# Shaping a minibinder for a bacterial cytidylyltransferase

The target is 2-C-methyl-D-erythritol 4-phosphate cytidylyltransferase, from candidate phyla bacteria: MTNHVVIVAAGKGRRFGGNKQFFRIHGRPLLVYSALTLENHQKIDAMTLVVPQREIKRTRKIIKEFKLEKVRHIVAGGRRRQDSVLKGLKTITGRNGVVIIHDAARPLVSKIMIGRGISLCRKYKSVILGVHVHDTVKRVAHRLVRETIPRRDLFLVQTPQFYDLQTIRKAMVLADFRVEYTDEAAMLESIGWPVYAFQGDRYNIKVTNKSDLKFVRKLLA

The starting design is a 64-residue minibinder: HLTSYQFAQMIQRKQKKAAREAGLTGVKFSIRKLDNGPWRAFPEFESLEDEAKYYAAYEKVLFG

Predicted starting complex, target first:
Amino acid sequence: MTNHVVIVAAGKGRRFGGNKQFFRIHGRPLLVYSALTLENHQKIDAMTLVVPQREIKRTRKIIKEFKLEKVRHIVAGGRRRQDSVLKGLKTITGRNGVVIIHDAARPLVSKIMIGRGISLCRKYKSVILGVHVHDTVKRVAHRLVRETIPRRDLFLVQTPQFYDLQTIRKAMVLADFRVEYTDEAAMLESIGWPVYAFQGDRYNIKVTNKSDLKFVRKLLA
Amino acid sequence: HLTSYQFAQMIQRKQKKAAREAGLTGVKFSIRKLDNGPWRAFPEFESLEDEAKYYAAYEKVLFG
């Protein structure tokens, strides 16, 4: 049984104002923080990095600099996030195991999250991690509050997401890939496949804009 | 090439087949349009035990 990571780092970073995955914090590119955590995890066997085409040579240098020896493939991303994930999945040659899909923009993922997700995925086959909504949620249009949305069962989804390899491969064939999915869980939902949600980590934030960097910089070692 | 509604109908037919193969007679089926999204097929179960039996059958119907 082989556990393979697909690290998605192909996004344009428009809200960030550029290619955020390569922005250096404390001398390390943003993508390197989660890549090192995954590299140093006992249960991870191999990784694929999905990056913009023009960043492939730069990424090879980064892999050497930070000794990311479990990175077996670097591939160019596609137009949509789901296209980039598919390209990463196609590099996996094994038959069985857990596929871990992770956004490089989440540098603070922990070894505990990774280990728990792999273990839960063996039982549940499709596992996402996240946090419950703490603040009141409103639907707003044209500056007017339209409704208060009940938050009791609302869940803010993170990555890593954990999938049985055979399950996600079959789902990619069956689902209507013309539809744009925000994550692979949404794709599995579209074919009626069950996805199970567990507690993530409030510190496992996604760097979306430059103001997020001030927060993340304080938490990164 | 299926529309979003026709795709949901295809999924619902598979859900109904899985319920029959699991021996379940109390499953309610609906198709609803998600907010700003596609049509989606939903089964509703009388118990967690029935839901577990259903999903055991659904894997084979969907992927086998």

The site runs from a target helix bearing Lys170 and Leu174, through a loop with Arg178 and Val179, to a second helix (Glu189 to Ile191) and the stretch from Gly192 to Tyr196. Below, residues numbered up to 64 are the binder's, and higher numbers are the target's.

All structures and outcomes here are model predictions, so experiments could tell a different story. Each candidate is made from, and compared with, the best design so far, called the template.

## The binder's strand and C-terminal end

Neither Pro38, on the binder's second strand, nor Glu51, on its second helix, steadily touches the target. Does the binder attach better after P38E/E51R? Yes, it is predicted to, and this candidate becomes the template. Glu38 rests against Val179 and Arg51 grazes Tyr196, while Phe7 loses contact with Asp176. The added reach may help, but neither mutation can be credited alone.

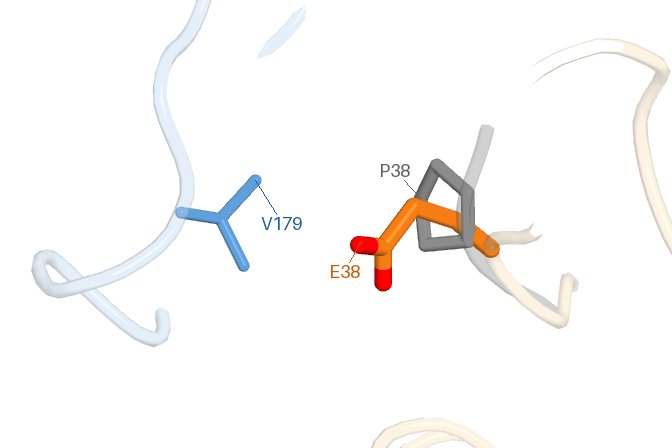
P38E beside the target's Val179, with the old side chain in gray, the new one in orange and the target in blue. Only one of the repeated predictions is pictured each time, with dashes for its possible hydrogen bonds; the text follows the consensus of the predictions, so the two can differ.

Pro43, further along the strand, also has no lasting target contact. Which way does P43T shift affinity? Upward, by prediction, so it joins the template. Thr43 stays clear of the target too, so contacts don't explain the gain. Threonine generally suits strands better than proline and may steady the fold.

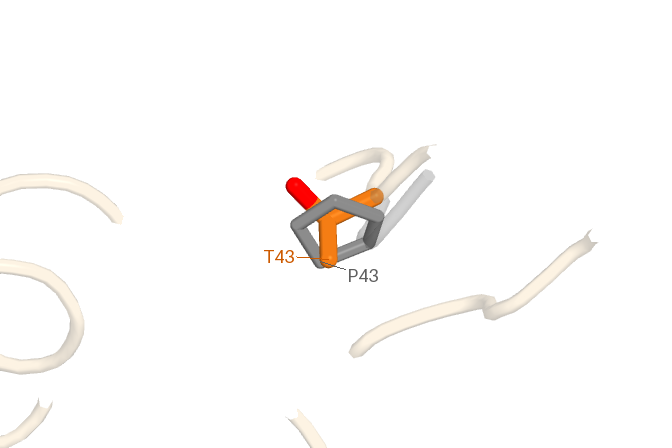
P43T, with no target residue close enough to be drawn.

Phe63, at the end of the second helix, lies against Lys170, Ile191 and Trp193. Is the F63H candidate a stronger or weaker binder than the template? Weaker, as modelled. His63 meets Gln166 and Lys170 instead, and neighbouring Leu62 trades Leu174 and Ile191 for Trp193 and a backbone hydrogen bond to Lys170. A smaller, more polar ring seems a poorer match for this greasy patch.

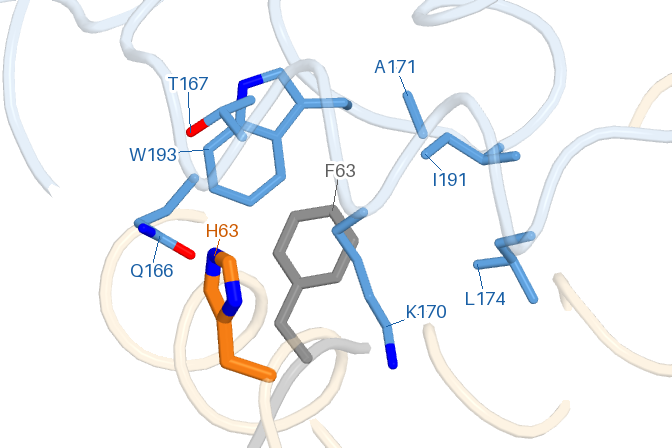
F63H among the target's Lys170, Ile191, Trp193 and nearby residues.

On the strand, Arg40 leans on Glu189 and Ser190, though the template lacks the starting design's salt bridge to Glu189. Would R40Q compromise the binder's hold? Unlikely: the predicted hold tightens, and Gln40 is carried forward. It touches the same residues, so the contacts leave the gain unexplained. Perhaps a shorter, neutral side chain settles more easily against this polar surface.

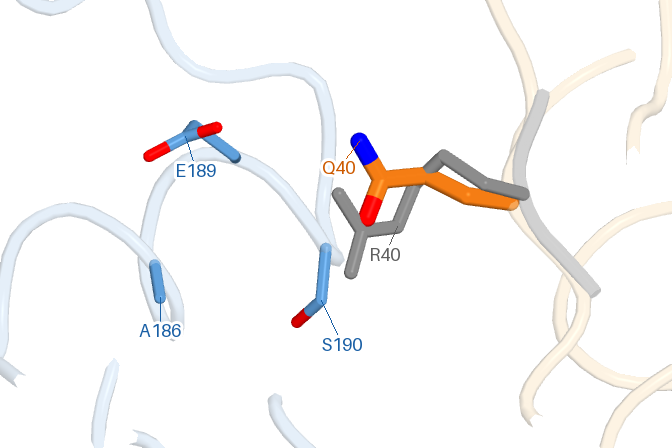
R40Q near the target's Ala186, Glu189 and Ser190.

## The second helix and the strand

Arg51 only brushes Tyr196, while Glu59 lies along Trp193. Does R51F/E59Y improve attachment? No, predicted attachment is far worse. Phe51 reaches Pro194, Tyr59 stays on Trp193, and Tyr55 now meets Trp193 as well, so the loss isn't evident from the contacts. Trading two charged helix residues for aromatics may be costly, but their effects can't be separated.

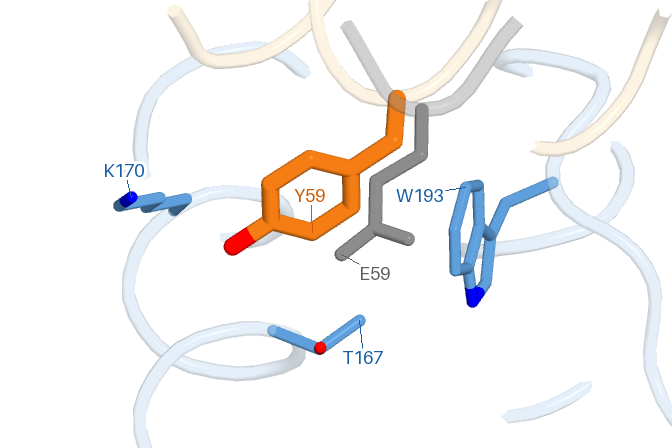
E59Y with the target's Thr167, Lys170 and Trp193.

Tyr58 covers Gly192 and hydrogen-bonds to the backbone of Ile191. Where does Y58N send affinity? Sharply downward, in the prediction. Asn58 merely skims Gly192, Trp193 and Pro194, the hydrogen bond is gone, and Leu62 slips off Ile191. Asparagine is probably too short to reach that backbone or cover the surface that glycine leaves open.

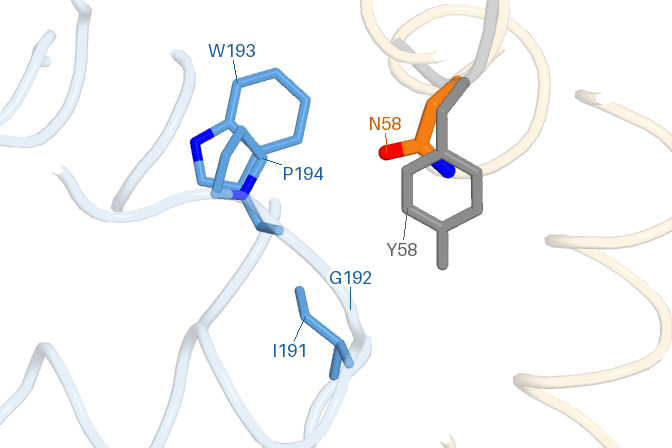
Y58N facing the target's Ile191, Gly192, Trp193 and Pro194.

Back on the strand, Glu38 touches Val179. Is E38M stronger or weaker than the template? Neither: predicted binding is about on par, and Glu38 stays. Met38 makes the same contact, which suggests that Val179 needs only a stretch of side-chain carbon beside it, with or without a negative charge at the tip.

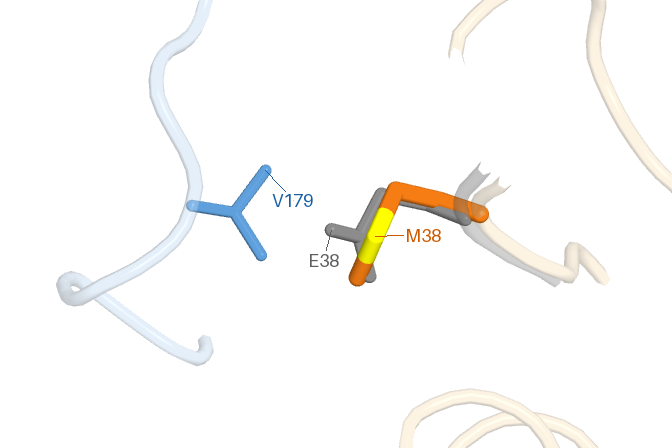
E38M beside the target's Val179.

Gln40 sits against Glu189 and Ser190. Would Q40Y loosen the binder's grip? Yes, the modelled grip weakens. Tyr40 keeps the same partners, so no missing contact accounts for it. A bulky, rigid ring may adapt to this polar spot less well than a flexible amide.

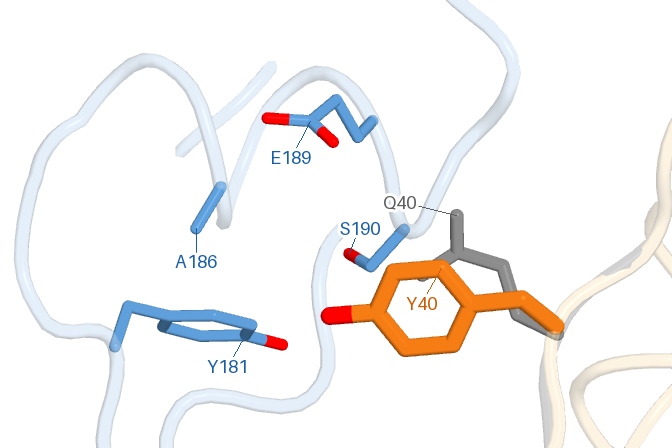
Q40Y near the target's Tyr181, Ala186, Glu189 and Ser190.

Leu62, on the second helix, nestles against Leu174 and Ile191. Does the binder attach better with L62K? No, it is expected to attach far less well. Lys62 finds no steady partner, Phe63 comes away from Lys170 and Ile191, and Glu59 leaves Trp193, which Tyr58 now touches. The hydrophobic patch probably rejects the charge, unsettling the whole end of the helix.

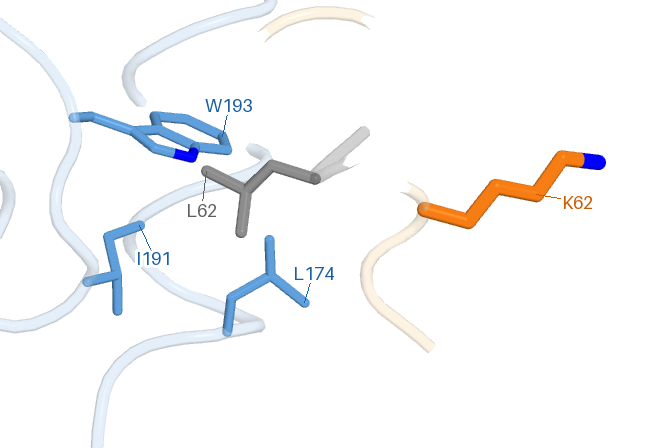
L62K with the target's Leu174, Ile191 and Trp193.

## Where the two helices face the target

Gln15, on the first helix, just brushes Gly192, and Phe63 contacts Lys170, Ile191 and Trp193. In which direction does Q15N/F63L move affinity? Predicted affinity falls steeply. The candidate cannot be placed on the target with confidence, so its contacts are unknown. Losing the ring at 63 would fit the F63H result, but Q15N may share the blame.

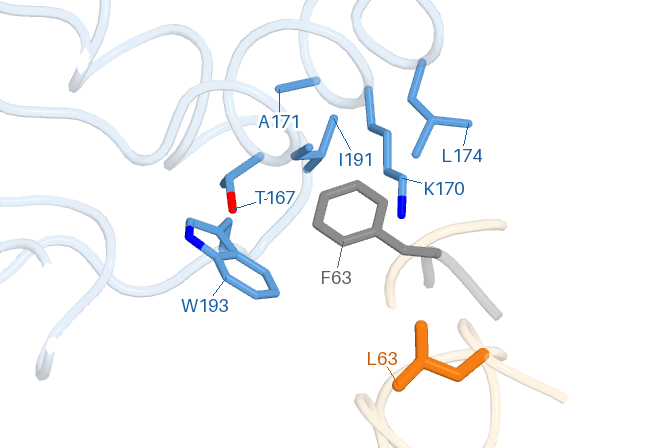
F63L, with the candidate laid onto the earlier design's pose, near the target's Lys170, Ile191 and Trp193.

Phe7 reaches from the first helix to Ile191. Does F7R make a stronger or weaker binder? A weaker one, by prediction. Arg7 hydrogen-bonds to the backbone of Leu174 and lies against Asp176, but gives up Ile191. The new polar contacts apparently don't repay the loss of hydrophobic cover.

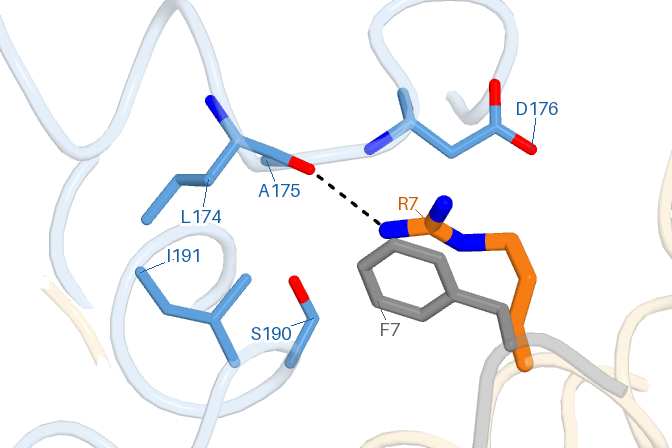
F7R among the target's Leu174, Ala175, Asp176, Ser190 and Ile191.

Tyr58 bonds to the Ile191 backbone while lying over Gly192. Would Y58W compromise the hold? Yes, the computed hold slackens. Trp58 touches Gly192 and Trp193, and its hydrogen bond goes to the backbone of Gly192 instead. Tryptophan costs less than asparagine, so a ring seems useful, but tyrosine's shape and hydroxyl position appear to fit best.

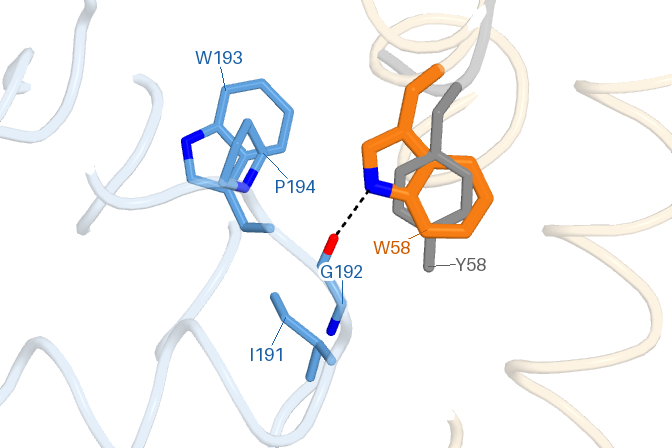
Y58W facing the target's Ile191, Gly192, Trp193 and Pro194.

One helical turn earlier, Tyr55 rests on Pro194. Is attachment better after Y55I? No, it is predicted to be worse. Ile55 still reaches Pro194, so the difference may lie in the quality of the contact: aromatic faces stack well on proline rings, which a branched aliphatic chain cannot imitate.

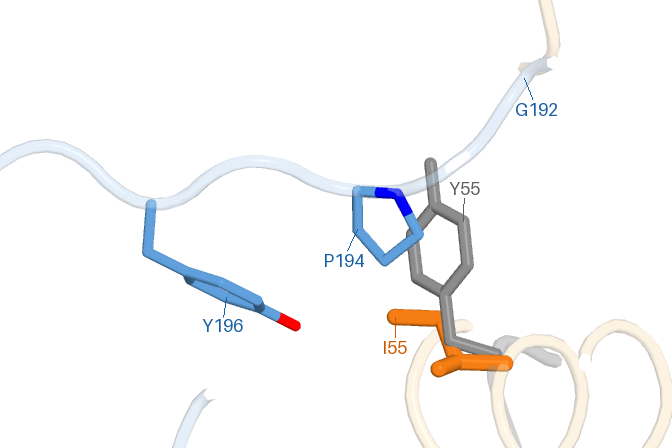
Y55I near the target's Gly192, Pro194 and Tyr196.

Glu59 runs alongside Trp193. Which way does E59H push affinity? Expected affinity drops. His59 keeps the contact, leaving the reason unclear. Both rings tried here belong to poorer candidates, so glutamate's flexibility or charge may matter, although the tyrosine came with a second mutation.

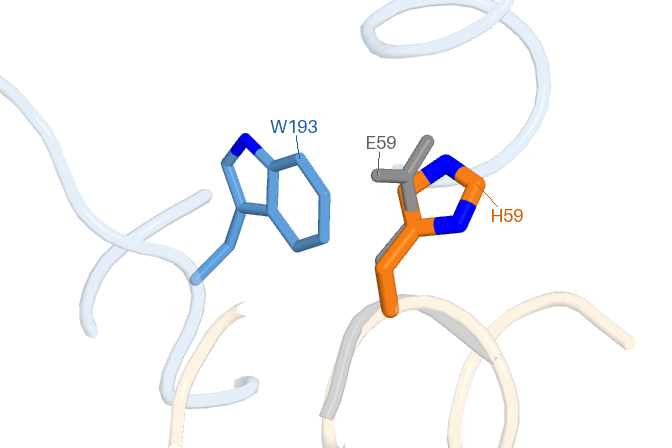
E59H beside the target's Trp193.

## The first helix and the strand

In the template, Phe7 still leans on Ile191. Is the F7Q candidate stronger or weaker? Far weaker, as modelled. Gln7 only grazes Leu174 and Asp176. Like arginine it loses Ile191, but it gains no hydrogen bond in return, which may explain the steeper fall.

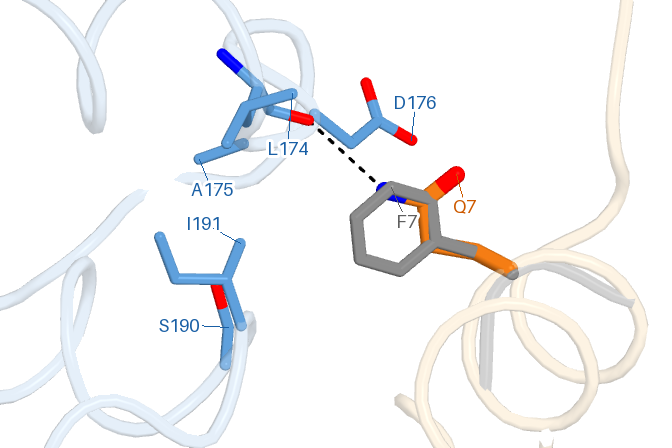
F7Q with the target's Leu174, Ala175, Asp176, Ser190 and Ile191.

Would F7M, which swaps that same ring on Ile191 for a flexible nonpolar chain, compromise the hold? Yes, the predicted hold loosens. Met7 lightly touches Leu174, Ala175 and Asp176 but misses Ile191. Hydrophobicity alone seems insufficient, and the ring's breadth and rigidity probably count too.

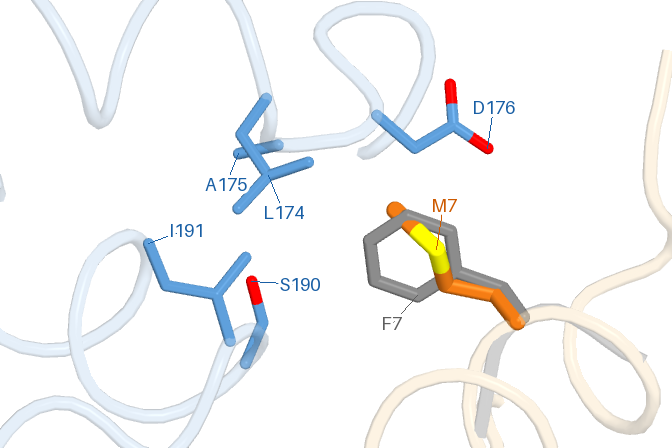
F7M near the target's Leu174, Ala175, Asp176, Ser190 and Ile191.

With Phe7 on Ile191 and Glu38 on Val179, does F7V/E38K improve attachment? No, computed attachment is much poorer. Val7 scarcely reaches Asp176, while Lys38 stays on Val179. His1 no longer lies against Arg178, and Gln40 loses Glu189. Valine's short reach fits the pattern at position 7, but the charge reversal at 38 could also contribute.

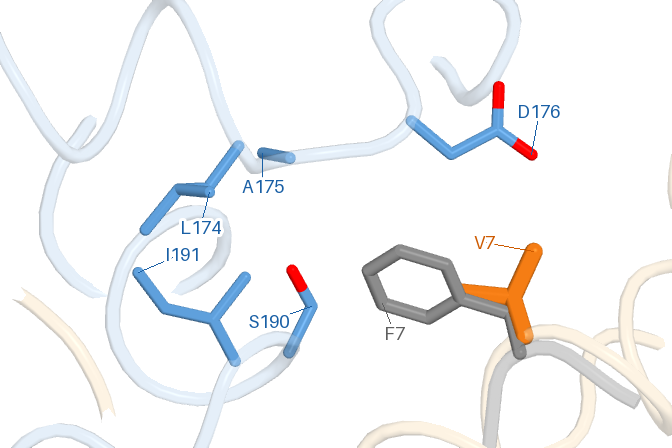
F7V among the target's Leu174, Ala175, Asp176, Ser190 and Ile191.

Gln40 spans Glu189 and Ser190. What does Q40I do to affinity? It lowers it, according to the prediction. Ile40 keeps Ser190 but loses Glu189. Taken with arginine and tyrosine, this suggests that the spot suits a flexible, neutral, polar side chain of moderate length.

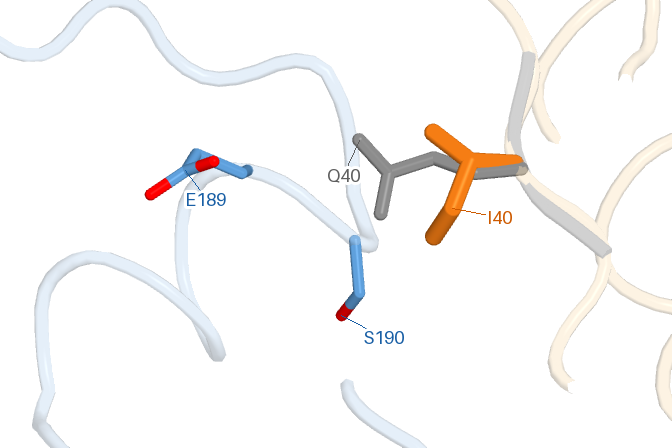
Q40I beside the target's Glu189 and Ser190.

## What this target wants

The best design carries P38E/R40Q/P43T/E51R. It is predicted to bind far better than the starting design, with a confidently modelled interface.

Its sequence is: HLTSYQFAQMIQRKQKKAAREAGLTGVKFSIRKLDNGEWQAFTEFESLEDRAKYYAAYEKVLFG

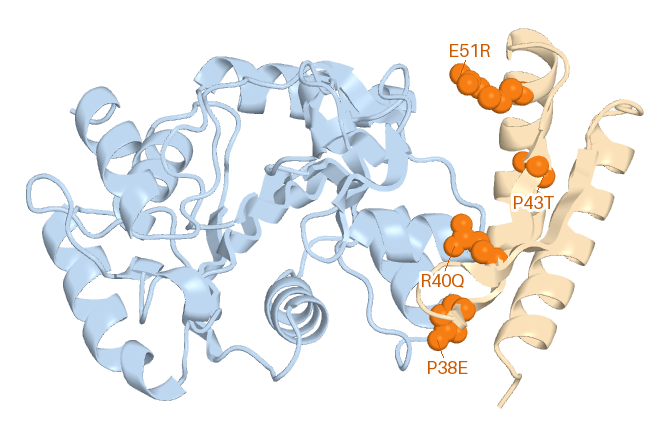
The whole final complex, with the target in pale blue, the binder in pale orange and the side chains that differ from the start as orange spheres.

The predictions favor a hydrophobic cluster around the target's Ile191, supplied by the binder's Phe7, Ile11, Leu62 and Phe63. Phenylalanine is preferred at 7 and 63, and leucine at 62, where it also meets Leu174. Next to that cluster they favor Tyr58, covering Gly192 and bonding to the Ile191 backbone, with Tyr55 on Pro194 and Glu59 along Trp193. His1 hydrogen-bonds to Arg178, though neither it nor Ile11 is varied here.

On the strand, the predictions favor glutamine at 40 against Glu189 and Ser190, accept glutamate or methionine at 38 beside Val179, and prefer threonine to proline at 43, away from the target. Arg51 is supported only as part of a pair with Glu38.

The changes to avoid, by these predictions, are charged or polar side chains in the Ile191 cluster, smaller replacements for the interface aromatics, and new or larger rings at 40, 58 or 59. Touching the same target residues is no guarantee of an equally good fit.